The target was a polymerase beta nucleotidyltransferase domain-containing protein: MHLSEECKKKIVDFLREKFKPKFIYLFGSFAKGEGREDSDIDLAIYTDEVIGPYDLFLAANLLSFEVKRDVQIVHLKDTTTVFAAQIVGTREVLYCEDEQQMAYYNIRALKDYAKLNEERKMILDAIERDGKIYG

The starting binder was a 118-residue nanobody: QVKLEESGGGLVQAGGSLRLSCAASGSTFSIALMGWFRQAPGKEREFVADILWADNSTYYADSVKGRFTIYRDNYKNTVYLQMNSLKPEDTAVYYCNAIDLEGGTDYWGQGTQVTVSS

A model of the two together, with the target as the first chain:
């Protein structure tokens, strides 16, 4: 199932008021149209501001009450390279104030992910060549 | 694994147009980004244009904005670069690039030569 437009509007209005993000993504099962009755709403926001983890946790709980479903919120500047790429690759854009800035962020996230995997491959090839065992 | 095959390069007079194609084959279902880079002899490889697979968002290098257009075929795993108003400084080998989300691998094509004569 997909999220309703009413639900999306509640999410966008809440997050814009609370954090004034530059853009908001939906990701996970609802972004893919594969949501179920027990699925969480997975949200990512981007802002240049620092947001404390308690503030994100509190906002997720308040928003969960309003939309009557568990909500997870991540700040894209604070997530890992791997997770950011997964979000970017599967996202639905709920809100964006600057399309060019968002496109640059998305492209950078995917390229950083590719670079990380290139570095991992070099390590794994060295292990196979040298016959060393790690772990 | 993804394979990329470029085509459409060639020799053209300044002011002319070319269309490059890049066909992706293999395990393409998780491609997240495709795009074009170029490298002139003795220079570093430089970014030209990208297209995001999820929503067809595009991003261009300043040197090609307004002259080049990247787009994809809705029925194929193929990306095109329409190059208009070509200049001698556009002369380079053009490489197709793809990033696969599931494997996380950065794939490159073999390159196709574009030569713009004055």
């Amino acid at each position: 199932m997909h999220l309703s437009e009413e639900c999306k509007k509640k999410i966008v209005d809440f997050l814009r008021e609370k954090f004034k993000p530059k853009f908001i993504y939906l990701f996970g099962s609802f972004a893919k149209g594969e949501g179920r009755e027990d699925s969480d709403i997975d949200l990512a926001i981007y802002t240049d501001e620092v947001i404390g983890p308690y503030d994100l946790f509190l906002a997720a709980n308040l928003l969960s009450f309003e939309v009557k479903r568990d909500v997870q919120i991540v700040h894209l500047k604070d997530t890992t390279t791997v997770f950011a790429a997964q979000i970017v690759g599967t996202r639905e854009v709920l809100y964006c104030e600057d399309e060019q800035q968002m496109a640059y962020y998305n492209i950078r996230a995917l390229k950083d992910y590719a670079k990380l995997n290139e570095e991992r491959k070099m390590i794994l090839d060295a292990i196979e060549r040298d016959g060393k065992i790690y772990g | 694994q993804v394979k990329l095959e470029e085509s459409g390069g060639g020799l053209v007079q300044a002011g002319g147009s070319l269309r490059l194609s890049c066909a992706a084959s293999g395990s393409t279902f998780s491609i997240a980004l495709m795009g074009w880079f170029r490298q002139a002899p003795g220079k570093e490889r430089e970014f030209v244009a990208d297209i995001l697979w999820a929503d067809n968002s595009t991003y261009y290098a300043d040197s090609v904005k307004g002259r080049f257009t990247i787009y994809r075929d809705n029925y194929k795993n193929t990306v095109y670069l329409q190059m208009n108003s070509l200049k001698p400084e556009d002369t380079a080998v053009y490489y197709c690039n793809a990033i696969d989300l599931e494997g996380g691998t950065d794939y490159w094509g073999q390159g196709t030569q574009v030569t713009v004569s004055s």

The site was largely helical. Target residues I107, L110 and A114 offered a hydrophobic surface to the nanobody's three binding loops, CDR1 to CDR3, while A85, Q86 and G89 formed a second patch. Target K111 and the loop residue R91 supplied positive charges.

Residues are numbered sequentially along each chain, not by an antibody scheme. All structures and outcomes were computed, and none was measured.

## Mutant 1: L101I

Binder L101, in CDR3, lay against target A85, Q86 and G89, its backbone hydrogen-bonded to Y113. When L101I was examined, predicted binding was diminished. The mutant could not be placed reliably on the target, suggesting that branching next to the backbone suited this position poorly.

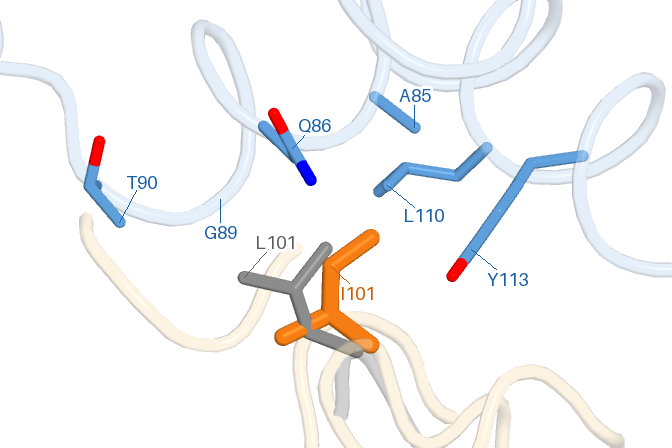
L101I near A85, Q86, G89 and Y113, with the old side chain gray, the new one orange and target residues blue. Here and below, any dashes link polar atoms that lie close in one sampled model; the description keeps to bonds found in a majority of the models.

## Mutant 2: L33V/D106W

In CDR1, L33 contacted target I107, L110 and K111, while D106 in CDR3 grazed A114. L33V/D106W was flagged for a predicted loss of affinity. No dependable binding geometry emerged, and the cost could not be assigned to either substitution.

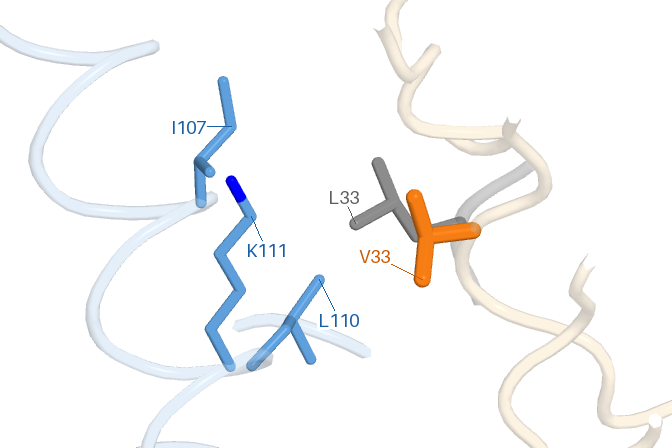
L33V beside target I107, L110 and K111.

## Mutant 3: L33F/L101T

This pair enlarged the leucine facing target I107, L110 and K111 and shortened the one facing A85, Q86 and G89. Predicted affinity went down. The mutant's placement was uncertain, so contacts could not show which substitution was responsible.

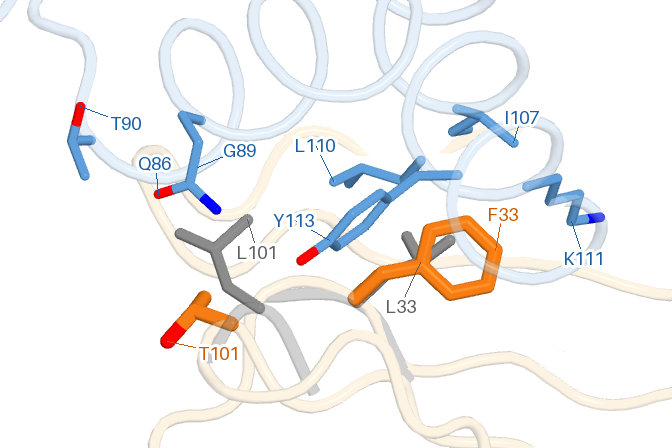
L33F/L101T laid onto the earlier pose, with target Q86, G89, I107, L110 and K111.

## Mutant 4: A54E/S57W

In CDR2, A54 and S57 both brushed target R91, and A54 also grazed G89. The computed verdict on A54E/S57W was essentially unchanged binding. E54 only skimmed R91, whereas W57 met target E99 and A103, and binder L52 also reached A103. The extra contact brought no evident net benefit, and the pair was not retained.

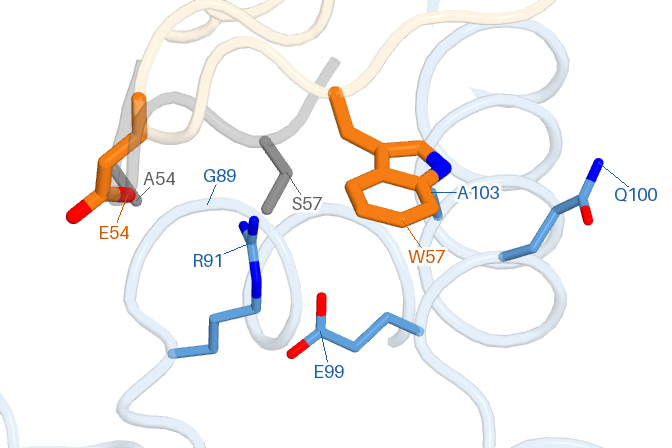
A54E/S57W with target G89, R91, E99 and A103.

## Mutant 5: D50V

D50, in CDR2, touched target I107 and formed a salt bridge with K111. In the D50V mutant, modelled recognition about equalled that of the working design, which remained the starting sequence. Valine kept the I107 contact, and K111 lost binder L33 but gained F37 and a hydrogen bond from N97. These new partners may have offset the missing salt bridge.

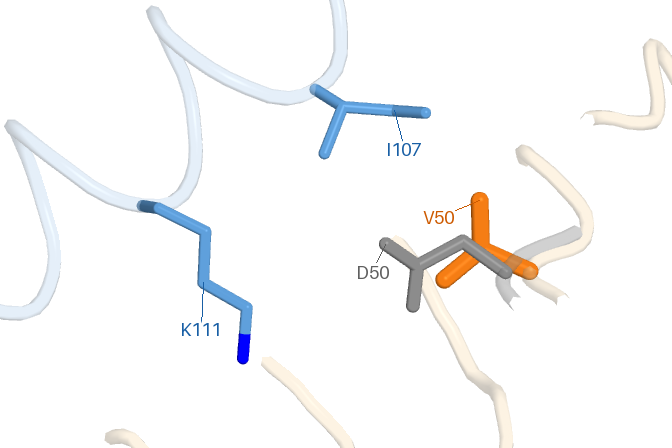
D50V beside target I107 and K111.

## Mutant 6: D50Y

The same aspartate, partner to target I107 and K111, was next replaced by tyrosine. Predicted binding was enhanced, and D50Y entered the working design. Y50 rested against target A103 and I107 and hydrogen-bonded to N106. K111 lost contact with binder L33 but gained a hydrogen bond to N97 and a salt bridge to binder D106. Tyrosine probably surpassed valine because it offered both a broader surface and a polar tip.

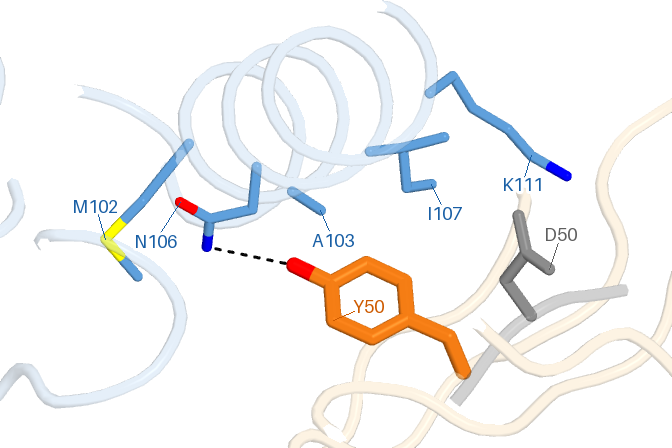
D50Y among target A103, N106, I107 and K111.

## Mutant 7: A54V

Binder A54 now sat against target T90. A54V was flagged for a predicted affinity gain and carried forward. Valine touched both G89 and T90. Because glycine leaves a helix surface exposed, a slightly larger nonpolar group plausibly fitted more closely there.

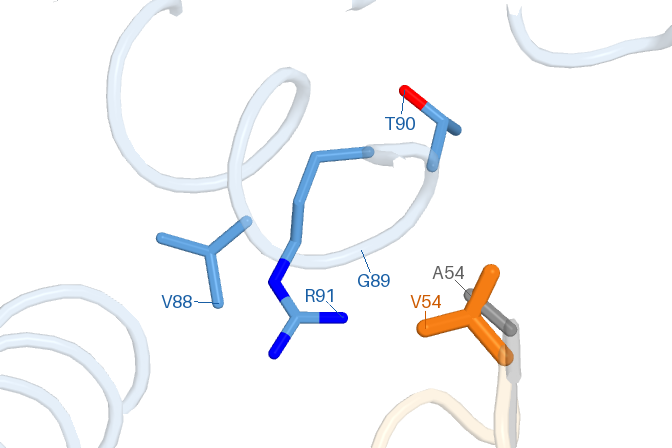
A54V beside target G89 and T90.

## Mutant 8: G104P

G104, in CDR3, made only glancing contact with target Y113, A114 and N117. Predicted affinity for G104P fell sharply. Proline grazed target K121 instead, while binder I99 lost A114 and L101 traded G89 for closer contact with Y113. The constrained proline backbone probably reshaped the loop.

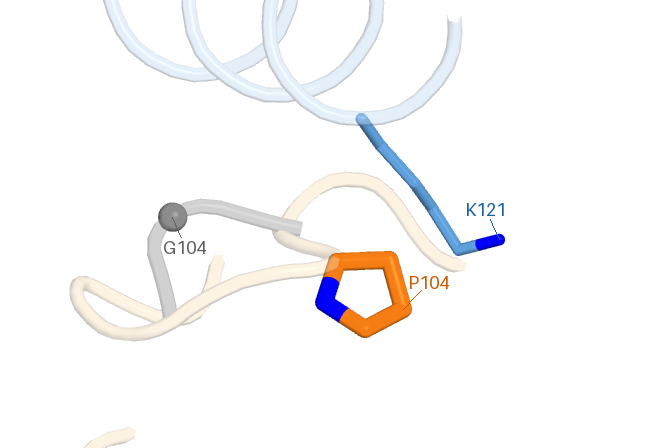
G104P near target K121, with the old binder laid onto the new pose.

## Mutant 9: L101Y

Binder L101 still met target A85, Q86 and G89, now with backbone hydrogen bonds to both Q86 and Y113. The computed verdict on L101Y was greatly reduced binding. No reliable complex emerged; tyrosine may have been too bulky for the space.

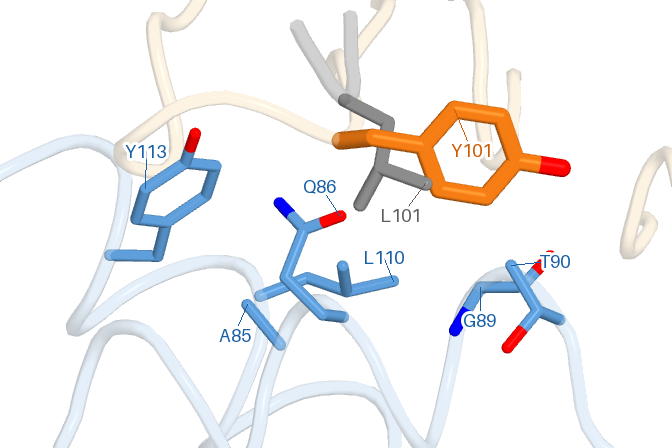
L101Y laid onto the earlier pose, with target A85, Q86, G89 and Y113.

## Mutant 10: L101K/G104N

These substitutions replaced the leucine facing target A85, Q86 and G89 and the glycine skirting Y113, A114 and N117. Modelled recognition was far poorer than in the working design, with no well-defined pose. Burying a charge or losing glycine's flexibility could each have contributed.

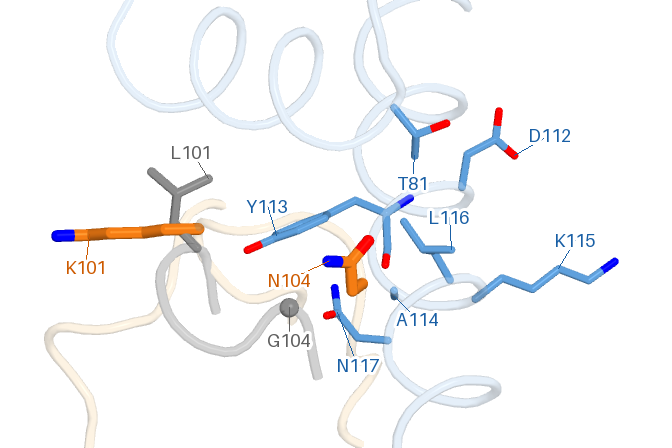
L101K/G104N laid onto the earlier pose, with target T81, Y113, A114 and N117.

## Mutant 11: Y59N/G104F

Here a ring was removed from CDR2, where Y59 touched target A103, and another added at G104, near target Y113, A114 and N117. Predicted binding was greatly diminished. The binder had no trustworthy placement, and the two effects could not be separated.

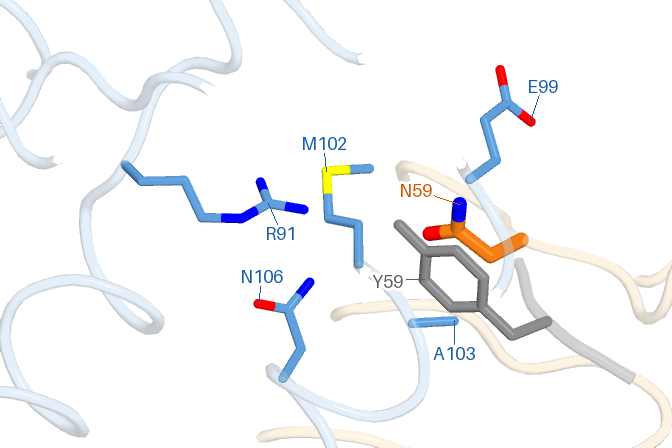
Y59N with target R91, M102 and A103.

## Mutant 12: D106T

Binder D106 formed a salt bridge with target K111 and leaned on A114. D106T was flagged for a large predicted affinity loss. Threonine merely brushed A114 and E118, and K111 also lost binder F37 and N97. With D50 gone, this aspartate apparently held together the contacts around the lysine.

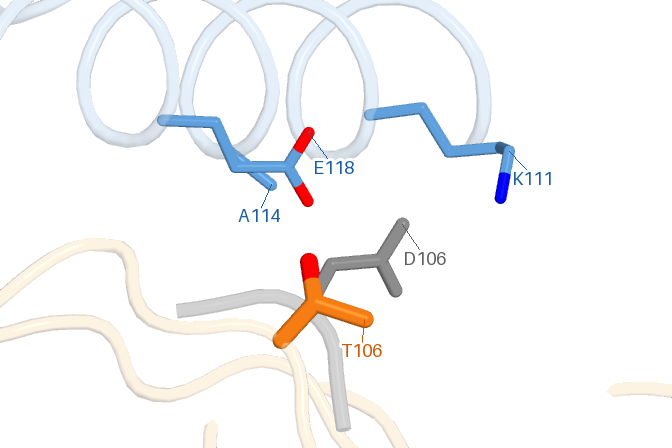
D106T with target K111, A114 and E118.

## Mutant 13: L33Y

At this stage, binder L33 rested only on target L110. Predicted affinity for L33Y went up, and it joined D50Y/A54V in the working design. Y33 spanned I107, L110 and K111 and hydrogen-bonded to K111, a likely match for a nonpolar patch edged by a charge. The earlier phenylalanine lacked the hydroxyl, but had also been coupled with L101T.

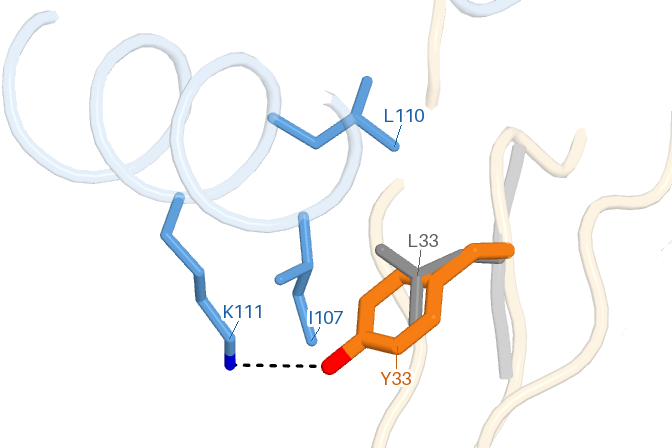
L33Y beside target I107, L110 and K111.

## Mutant 14: G104P

Proline again replaced the glycine bordering target Y113, A114 and N117, this time with Y33 present. The computed verdict was much weaker binding. P104 settled against target K121, but binder L101 lost its packing and hydrogen bond with Q86, and Y33 its bond to K111. Loop distortion again seemed likely.

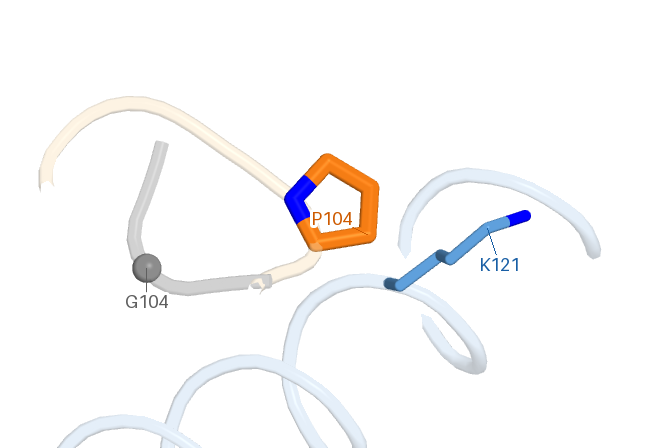
G104P and target K121, with the old binder laid onto the new pose.

## Mutant 15: L101M

Binder L101 contacted target Q86 and G89, its backbone bonded to Q86 and Y113. In the L101M mutant, modelled recognition was poorer than in the working design. Methionine lay against Y113 and kept that bond but gave up Q86 and G89. New CDR2 contacts, including a hydrogen bond from Y59 to target R91, apparently did not compensate.

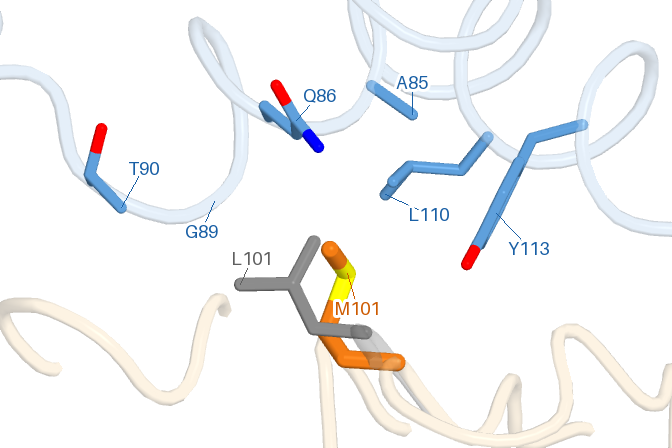
L101M with target Q86, G89 and Y113.

## Mutant 16: L101F

Phenylalanine was examined in place of the same leucine, beside target Q86, G89 and Y113. Predicted binding was diminished. F101 preserved most local contacts but lost the backbone bond to Q86, and binder I99 and D106 both parted from target A114. Accommodating the ring may have displaced CDR3.

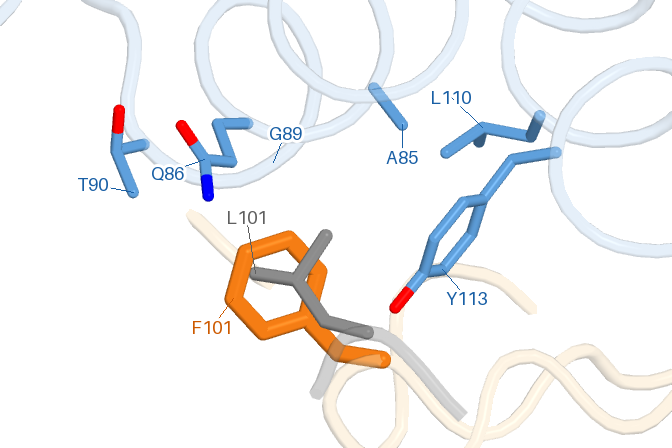
L101F with target Q86, G89 and Y113.

## Mutant 17: D55N

D55, in CDR2, formed a salt bridge with target R91. D55N was flagged for a steep fall in predicted affinity, and no reliable pose remained. Since asparagine is similar in size but neutral, the charge was probably what mattered.

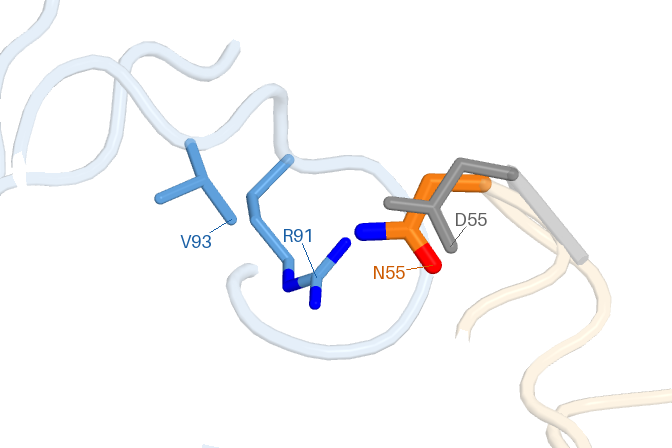
D55N laid onto the earlier pose, with target R91 and V93.

## Mutant 18: T58F/Y59L

In CDR2, T58 had no persistent target contact, while Y59 lay on target Q100 and A103. Predicted affinity for T58F/Y59L rose, and both substitutions were kept. F58 only grazed A103, whereas L59 contacted Q100, A103 and Y104. A better fit along this helix was plausible, although neither substitution was tested alone.

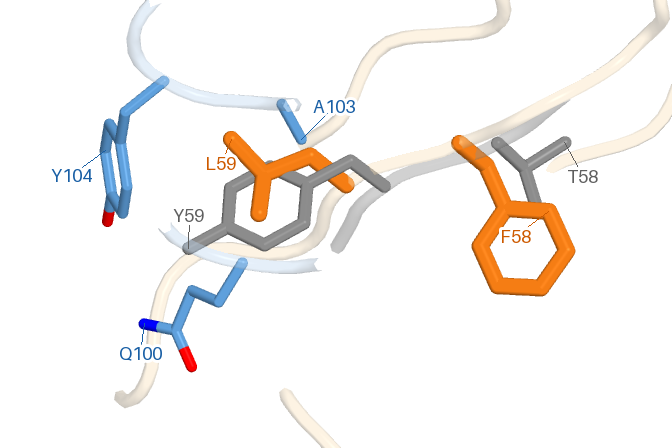
T58F/Y59L beside target Q100, A103 and Y104.

## The resulting design

The best design carried L33Y/D50Y/A54V/T58F/Y59L. Its interface was modelled with confidence, and its predicted binding was far better than at the start.

Its sequence was: QVKLEESGGGLVQAGGSLRLSCAASGSTFSIAYMGWFRQAPGKEREFVAYILWVDNSFLYADSVKGRFTIYRDNYKNTVYLQMNSLKPEDTAVYYCNAIDLEGGTDYWGQGTQVTVSS

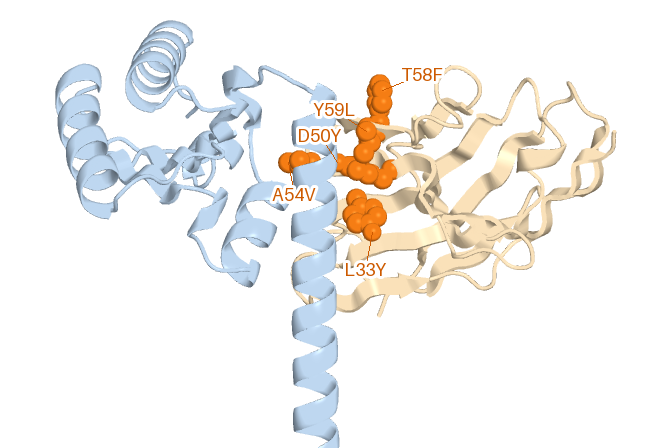
The final complex, with the target pale blue, the binder pale orange and side chains differing from the start as orange spheres.

## What the target favored

The predictions favored tyrosines at binder positions 33 and 50, which covered the surface around target I107 and, in the final complex, hydrogen-bonded to K111 and the A103 backbone, respectively. Binder A32 and I99 added nonpolar contact with target L110. Valine suited position 54, against target G89 and T90, and the F58/L59 pair suited the helix around A103.

Acidic side chains were favored at binder positions 55 and 106, opposite target R91 and K111, whereas the original salt bridge from position 50 was replaceable. In CDR3, leucine at 101 outperformed every alternative tried, and no mutant lacking G104 held its ground. On these predictions, the changes to avoid were neutralizing D55 or D106, altering the shape of L101 even conservatively, and stiffening position 104 with proline.